Minibinder design against a Paenibacillaceae serine/threonine protein phosphatase

Target phosphatase sequence: MKEGRKLFVTDIHGEYRGLIELLREMDYDGFTDRLTVGGDLIDRGPDSALVVRYLRMLQRIHPERVTVLTGNHEEMLRWYLEKRSNMWLIHGGAEALASFDRTFEDETESRASFEWLLGLPMVAQDDEYVYTHAGFMPDQPLDAQSRDVLWMTEREFYAYPAESILRATGGKTVVHGHTPCEFICCDGARLNCDLGSHTYAIEESRGLALVDLTNGEYAVYRGGTGDVSRRVWRKG

Starting binder, 70 residues: EKFTREEYAVLISQYLRAQIRRRGIGASVADFREEIAAAVERLVDEADRLSDEELRERIIEIVREELASR

The predicted pose of the binder on its target:
Amino acid sequence: MKEGRKLFVTDIHGEYRGLIELLREMDYDGFTDRLTVGGDLIDRGPDSALVVRYLRMLQRIHPERVTVLTGNHEEMLRWYLEKRSNMWLIHGGAEALASFDRTFEDETESRASFEWLLGLPMVAQDDEYVYTHAGFMPDQPLDAQSRDVLWMTEREFYAYPAESILRATGGKTVVHGHTPCEFICCDGARLNCDLGSHTYAIEESRGLALVDLTNGEYAVYRGGTGDVSRRVWRKG
Amino acid sequence: EKFTREEYAVLISQYLRAQIRRRGIGASVADFREEIAAAVERLVDEADRLSDEELRERIIEIVREELASR
């Protein structure tokens, strides 16, 4: 039996059913596996509040084995709550508010959820991987990144040579999301795990991936059909 | 704070499924539906008196007991 896996999911965007189906498909065990969530838990999809409540529950029960990062959608929520911008509402935040209203009768629980979301870190790492929502600026320390990196596009991040990224991470592979892609493949330094959940315009193109970093595979949930399939991301 | 019944059922089911697979048992989580429901009611009744660490350990105990009964 395996000692425990490193699992990653990102850009859930309120896809609670898909998240649960993926965890079931991969036989997730919170007592031995380590789960990292790459941000963008909320917005667009139908069940932002359920995703948040579930991940808070998992982190509370498994505090050393569940890491949740912030994304640019949680940053937009921050701006909204601080009265700095209403941009959030037109980027999926209206759907998120509706989910919180349906899910919580007590405003205290919604407020606690928002406070938890606003406290999420931008970066985490272990002995093999650096985890981030979108990317980072390799000429700055990992612990001193501007919050602007939450908005980094794939074009911007991948303009850096792989060697520059590996030097900045001490040889660790970066695992991230934010800019959707069609399949998961490592370029030697970076692994984009965002398959466009509630993001691609064409529903059939949308997927949510639960990625097994230890065994080099992943499961994909397709919201249009409810299908879950297995794929491989590690070359060789 | 305590979790909903559904959340307790998810926690128990996740660990139970992993243990069934790990031990090669020819059962599924569905075969334990009544046991899980009873365990959930126990946890709902006890939750206010348990720390998060105690709750975690109680889930491990519940699953161990359910598997030992089969």
């Amino acid at each position: 039996m395996k000692e425990g896996r490193k699992l990653f999911v990102t850009d859930i965007h309120g896809e609670y059913r898909g998240l649960i189906e993926l965890l079931r498909e991969m036989d997730y065990d919170g007592f031995t596996d380590r789960l990292t969530v790459g941000g963008d838990l909320i917005d667009r999809g139908p069940d932002s509040a359920l995703v948040v409540r579930y991940l808070r529950m998992l982190q509370r029960i498994h505090p050393e084995r569940v890491t949740v990062l912030t994304g640019n959608h949680e940053e937009m929520l921050r701006w909204y709550l601080e009265k700095r911008s209403n941009m959030w509402l037109i980027h999926g935040g209206a759907e998120a508010l509706a989910s919180f209203d349906r899910t919580f009768e007590d405003e205290t629980e919604s407020r606690a959820s928002f406070e938890w979301l606003l406290g999420l870190p931008m970066v985490a790492q272990d002995d093999e991987y650096v985890y981030t929502h979108a990317g980072f600026m390799p000429d700055q320390p990992l612990d001193a990144q501007s919050r602007d990196v939450l908005w980094m596009t794939e074009r911007e991040f991948y303009a850096y040579p792989a060697e520059s990224i590996l030097r900045a991470t001490g040889g660790k592979t970066v695992v991230h999301g934010h800019t959707p892609c069609e399949f998961i493949c490592c370029d030697g330094a970076r692994l984009n795990c965002d398959l466009g959940s509630h993001t691609y315009a064409i529903e059939e193109s949308r997927g949510l991936a639960l990625v097994d970093l230890t065994n080099g595979e992943y499961a994909v949930y397709r919201g249009g059909t409810g299908d879950v399939s297995r794929r491989v991301w590690r070359k060789g | 704070e305590k979790f909903t019944r559904e959340e307790y059922a998810v926690l128990i089911s996740q660990y139970l499924r992993a243990q069934i697979r790990r031990r090669g048992i020819g059962a599924s989580v569905a075969d334990f539906r009544e046991e899980i429901a009873a365990a959930v009611e126990r946890l709902v009744d006890e939750a206010d008196r348990l720390s998060d660490e105690e709750l975690r350990e109680r889930i491990i105990e519940i699953v161990r007991e359910e598997l030992a009964s089969r």

The target site has a largely nonpolar patch made of Tyr28, Phe31, Tyr54, Met57 and Ile61, bordered by acidic Asp27 and Asp29 and by basic Arg24, Arg53 and Arg60. The starting binder meets it with its N-terminal loop, helix 1 and helix 3. All structures and binding outcomes here come from computation, not measurement. Each mutant is made from and compared with the baseline, meaning the best design so far.

1. Against the baseline, the mutant with R22E and D52Q loses on predicted affinity. In the baseline, binder Arg22 in helix 1 rests against target Met1, and binder Asp52 in helix 3 forms a salt bridge with target Arg60. Neutral glutamine cannot keep that charge pair, which may contribute, but the mutant has no reliable pose and either change could be responsible.

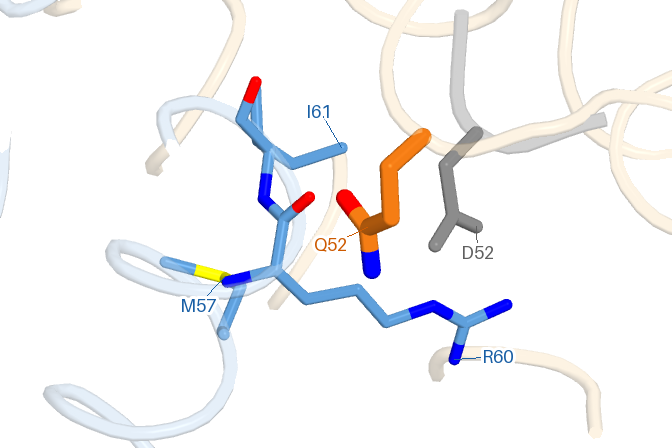
D52Q laid onto the baseline pose near target Met57, Arg60 and Ile61, with the old side chain gray, the new one orange and target residues blue. The close-ups each come from a single predicted structure, whose polar contacts are dashed; the description keeps to bonds found in a majority of the models.

2. With E7K, computed binding comes out far weaker than for the baseline. Binder Glu7, in helix 1, lies against target Met57 and forms a salt bridge with target Arg53. The mutant's placement is uncertain, but lysine probably turns attraction to that arginine into repulsion.

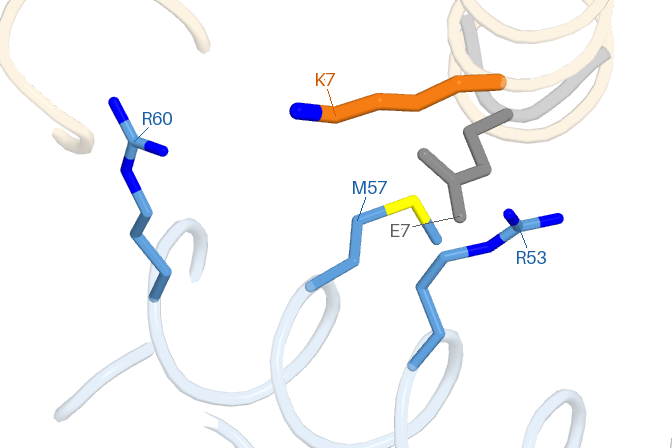
E7K laid onto the baseline pose, with target Arg53, Met57 and Arg60.

3. R21K and R56H in the binder are expected to lower affinity sharply. Binder Arg21 in helix 1 pairs with target Asp27, while binder Arg56 in helix 3 lies across target Phe31 and Ile61. Both replacements are shorter and may fail to reach these partners, though there is no dependable model of the complex to show which matters.

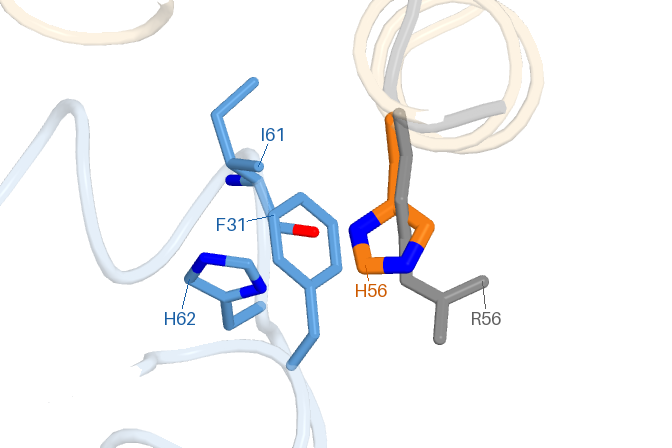
R56H beside target Phe31, Ile61 and His62.

4. Against the baseline, Y15Q is predicted to leave binding about unchanged. Binder Tyr15 in helix 1 touches target Asp29 and Phe31, whereas glutamine finds no lasting partner. The binder shifts, losing the backbone hydrogen bond from its Glu1 to target Arg60 but bringing its Glu6 against target Met57 and into a salt bridge with Arg53. The gains may offset the losses, and the change is not kept.

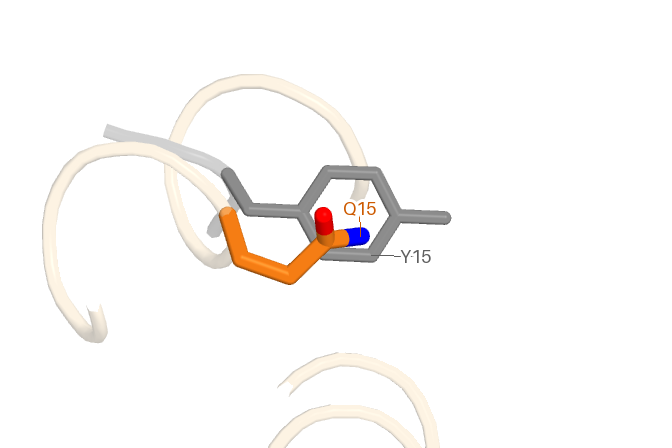
Y15Q, with the baseline binder laid onto the new pose and no target residue near enough to draw.

5. D52W with I60N, applied to this binder, yields a much looser predicted complex. These helix 3 changes remove the acid that pairs with target Arg60 and put a short polar amide where isoleucine meets target Phe31. Either change could account for the result, and the new side chains cannot be placed with confidence.

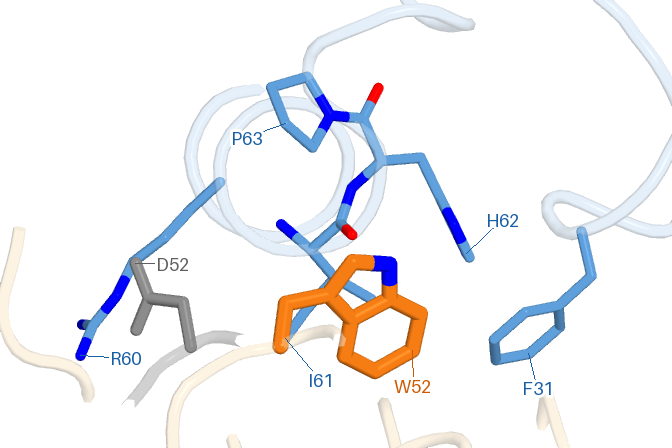
D52W laid onto the baseline pose, with target Phe31, Arg60, Ile61, His62 and Pro63.

6. Relative to the baseline, Q14F with Y15H greatly weakens the modelled association. Binder Gln14, in helix 1, sits against target Tyr28 and hydrogen-bonds to target Tyr54. Phenylalanine is bulkier and cannot make that bond, while histidine alters the ring facing target Asp29 and Phe31. No clear pose emerges, and the two effects cannot be separated.

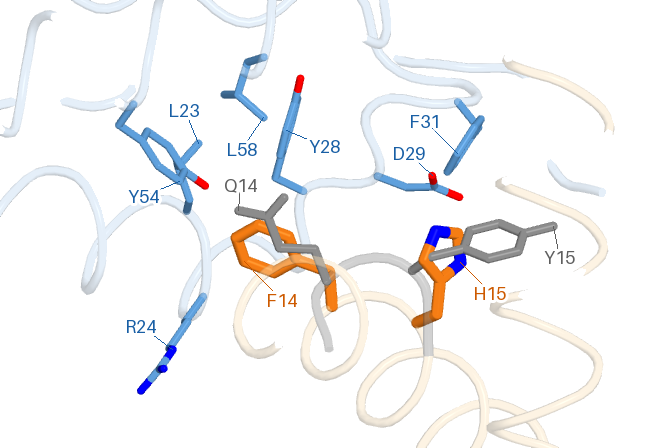
Q14F and Y15H among target residues including Tyr28, Asp29, Phe31 and Tyr54.

7. Against the baseline, the R22K mutant roughly ties on predicted affinity. Lysine keeps the positive charge but does not hold the arginine's contact with target Met1, which suggests that this contact is worth little. The baseline keeps Arg22.

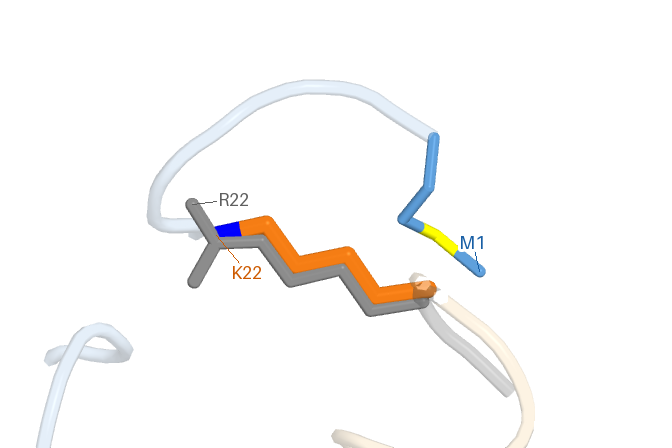
R22K near target Met1.

8. With Q14L and R56L, modelled binding comes out much weaker than for the baseline. Leucine at binder position 14 cannot hydrogen-bond to target Tyr54, and at position 56 it has less reach than arginine toward target Phe31 and Ile61. The pose is unresolved, but hydrophobic character alone seems a poor substitute for the original pair.

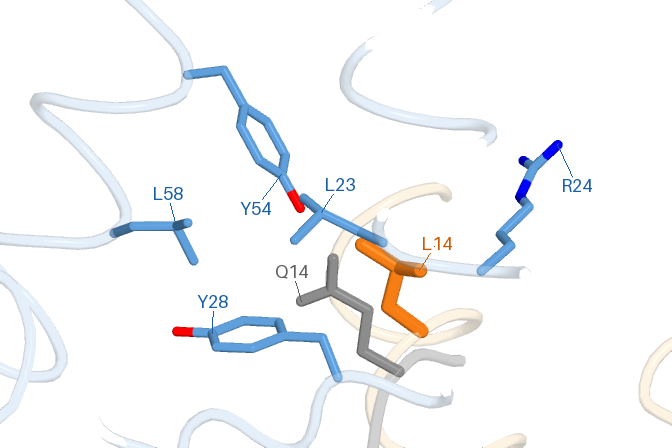
Q14L with target Leu23, Arg24, Tyr28, Tyr54 and Leu58.

9. E7Y and Q14P in the binder are expected to lower affinity greatly. They remove the charge that pairs with target Arg53 and the amide that bonds to target Tyr54. Proline also lacks a backbone NH and may distort helix 1, although no trustworthy pose is available to confirm this.

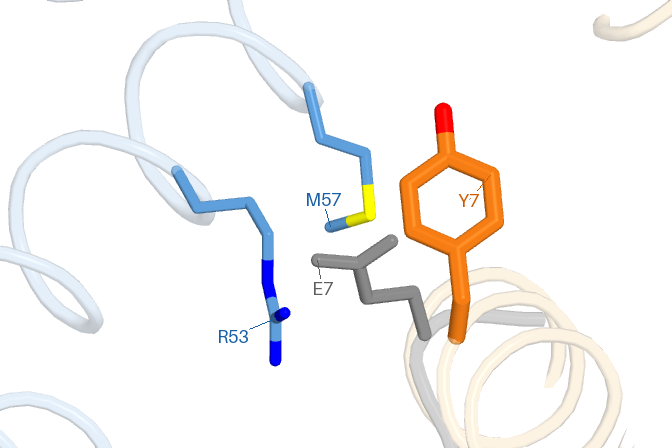
E7Y laid onto the baseline pose, beside target Arg53 and Met57.

10. Against the baseline, Q14R is predicted to make a far poorer binder. This change isolates binder position 14, and by itself it leaves the binding mode uncertain. Arginine can donate hydrogen bonds but is longer and charged, so the space by target Tyr28 and Tyr54 probably suits the size and neutral amide of glutamine.

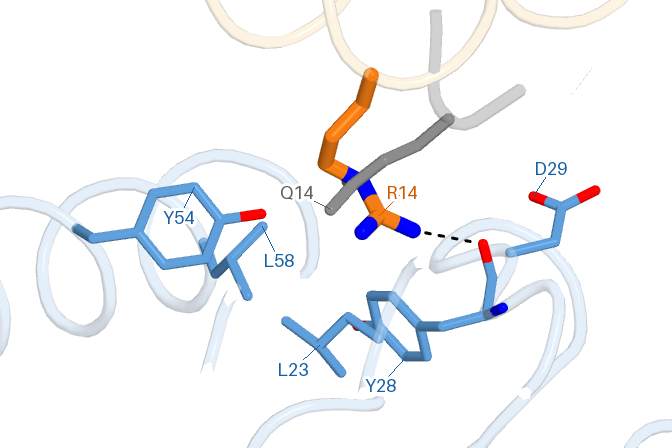
Q14R with target Leu23, Tyr28, Asp29, Tyr54 and Leu58.

11. Q14V with R17K, applied to the baseline, is predicted to yield a far looser binder. Binder Arg17 in helix 1 lies against target Asp27 and the like-charged Arg24, and lysine retains its charge. Valine cannot bond to target Tyr54 and is less suited to a helix. Losing Gln14 is a plausible cause, but the mutant has no settled pose and R17K is not tested alone.

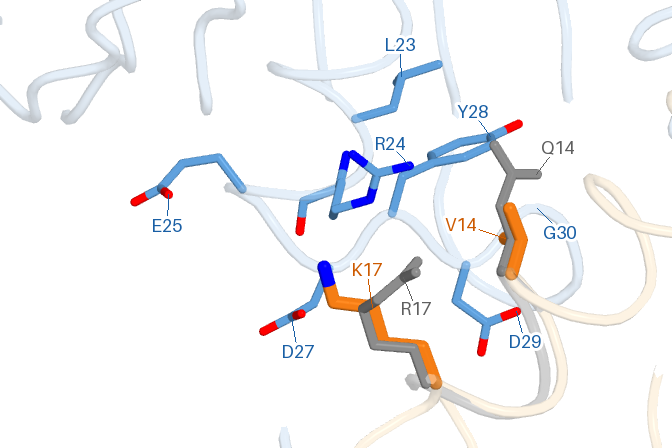
Q14V and R17K laid onto the baseline pose, with target residues including Arg24, Asp27 and Tyr28.

12. Relative to the baseline, E1M with I60K greatly strengthens the predicted association. In the binder's N-terminal loop, Met1 keeps the backbone hydrogen bond to target Arg60, and binder Lys60 lies against target Phe31 as isoleucine does, presumably through its methylene groups. Binder positions 1 and 3 lose their packing against target Arg60, and binder Arg22 leaves target Met1. These contacts do not explain the gain, and neither change can be credited alone. Both enter the baseline.

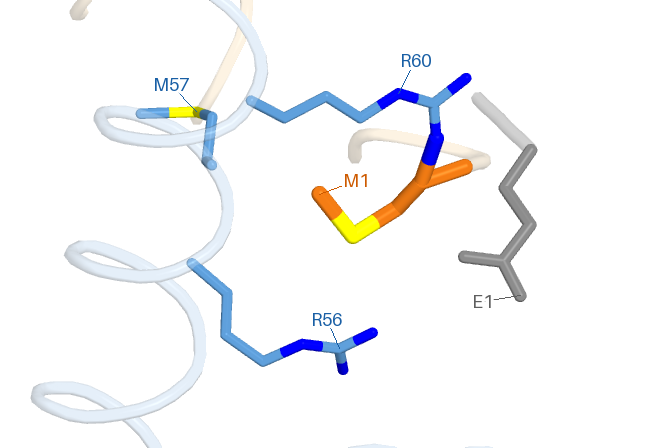
E1M beside target Arg56, Met57 and Arg60.

13. Against the new baseline, the Y15F mutant wins on predicted affinity. Phenylalanine keeps the ring against target Asp29 and Phe31, perhaps without the cost of partly burying a hydroxyl. In the binder's loop, Met1 reaches target Ile61, while Phe3 touches target Arg60 and Lys2 makes a backbone hydrogen bond to it. Binder Glu7 loses its salt bridge to target Arg53, so that pairing appears not to be essential. Y15F is carried forward.

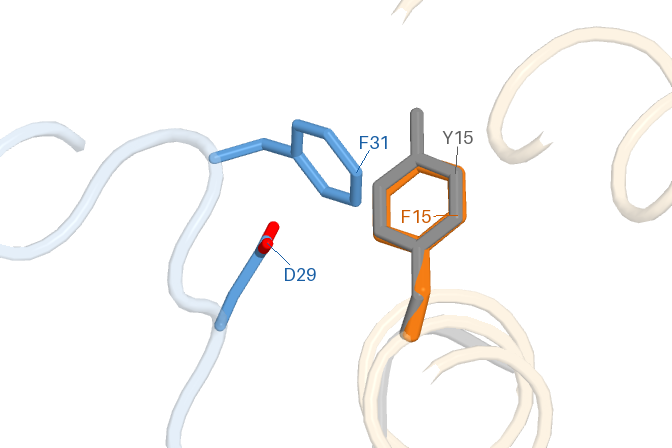
Y15F beside target Asp29 and Phe31.

14. With F3S, computed binding comes out far weaker than for the baseline. Binder Phe3 spans target Met57, Arg60 and Ile61, whereas serine only grazes Met57. The binder shifts, and its Met1 and Lys2 lose their holds on target Ile61 and Arg60. Salt bridges form from binder Glu7 to target Arg53 and from binder Asp52 to target Arg60, but apparently cannot replace the loop's nonpolar contact.

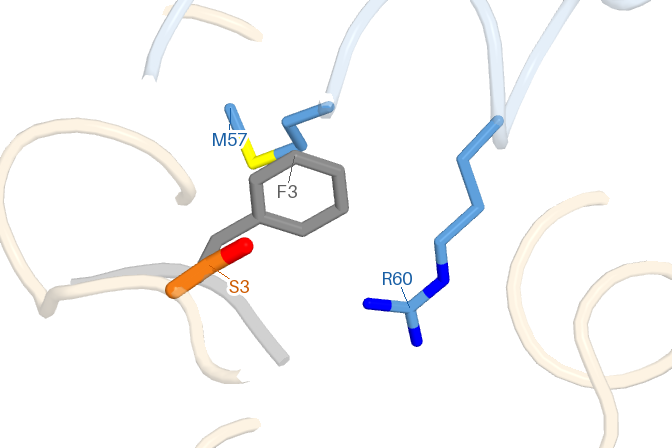
F3S, with the baseline binder laid onto the new pose, near target Met57 and Arg60.

15. M1Y and K60V in the binder are expected to lower affinity steeply. Binder Tyr1 lies against target Met57 and Arg60 instead of Ile61, and binder Val60 still meets target Phe31. The backbone hydrogen bond from binder Lys2 to target Arg60 disappears, although binder Glu7 and Asp52 gain salt bridges. The rearranged loop or the loss of lysine's charge may be responsible, but the contacts do not settle which.

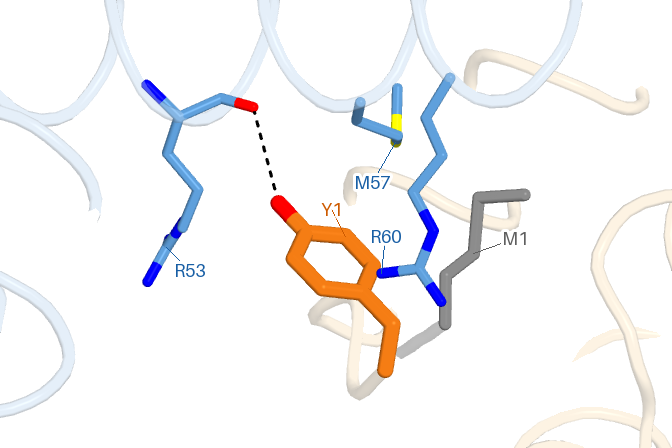
M1Y, with the baseline binder laid onto the new pose, near target Arg53, Met57 and Arg60.

16. Against the baseline, F3P with V10L is predicted to make a better binder. Binder Pro3 holds target Met57 but gives up Arg60 and Ile61. In helix 1, Leu10 keeps the contact with target Tyr54 and trades Met57 for Ile20. Binder Met1 moves from target Ile61 to Arg53 and takes over Lys2's backbone bond to target Arg60, while binder Glu7 pairs with Arg53 again. Proline may supply nonpolar contact that serine lacks, and leucine may fill more space than valine, but their shares are unknown. Both changes are kept.

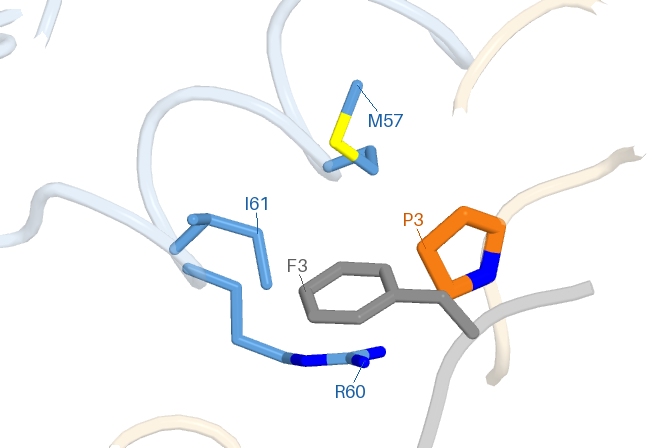
F3P beside target Met57, Arg60 and Ile61.

17. R22D, applied to this baseline, yields a looser predicted complex. Binder Arg22 now forms a salt bridge with target Asp29, and aspartate pairs with target Lys2 instead. Binder Arg21 also ends up near the like-charged target Arg5. That repulsion, along with an acid placed near Asp29, may outweigh the new pair and the added contacts with target Arg53. The change is dropped.

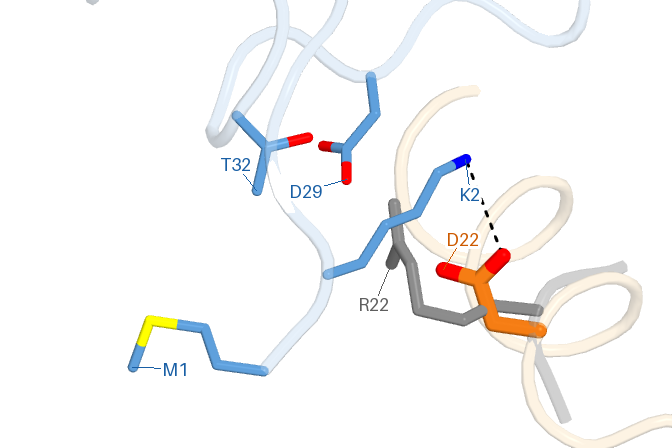
R22D with target Met1, Lys2, Asp29 and Thr32.

The best design overall is mutant 16, which carries E1M, F3P, V10L, Y15F and I60K. It is predicted to bind far better than the starting design, and its interface is modelled with confidence.

Final binder: MKPTREEYALLISQFLRAQIRRRGIGASVADFREEIAAAVERLVDEADRLSDEELRERIKEIVREELASR

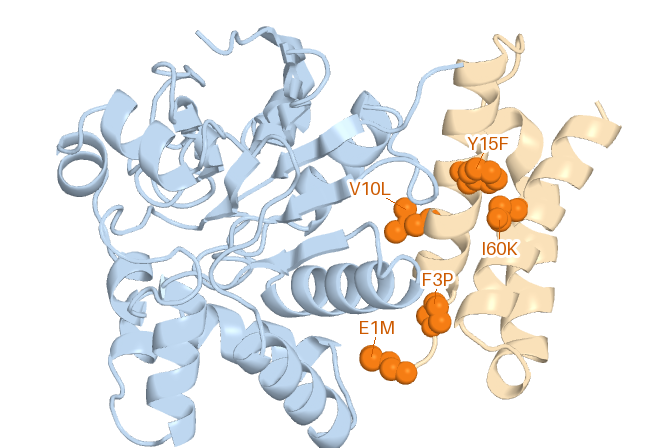
The whole final complex, with the target pale blue, the binder pale orange and side chains that differ from the start as orange spheres.

The predictions favor a binder that covers the target's nonpolar patch while keeping glutamine at position 14, against target Tyr28 and hydrogen-bonded to Tyr54. Every mutant that replaces this glutamine fares far worse, though only Q14R tests it alone. Around it, the favored helix 1 has Leu10 on target Ile20 and Tyr54, Leu11 on target Met57 and Ile61, and phenylalanine rather than tyrosine at position 15. The loop does best with Met1 and a nonpolar residue at position 3 on target Met57, and helix 3 covers target Phe31 and Ile61 with Leu55, Arg56, Ile59 and Lys60. Support for binder Met1, Pro3, Leu10 and Lys60 comes only from paired changes, and positions 11, 55 and 59 are never varied.

At the rim, the predictions favor complementary charges: binder Glu7 and Asp52 facing target Arg53 and Arg60, and binder Arg21 and Arg22 facing target Asp27 and Asp29. They disfavor reversing the charge at binder position 7 or 22, putting a small polar residue such as serine at position 3, and giving up Gln14.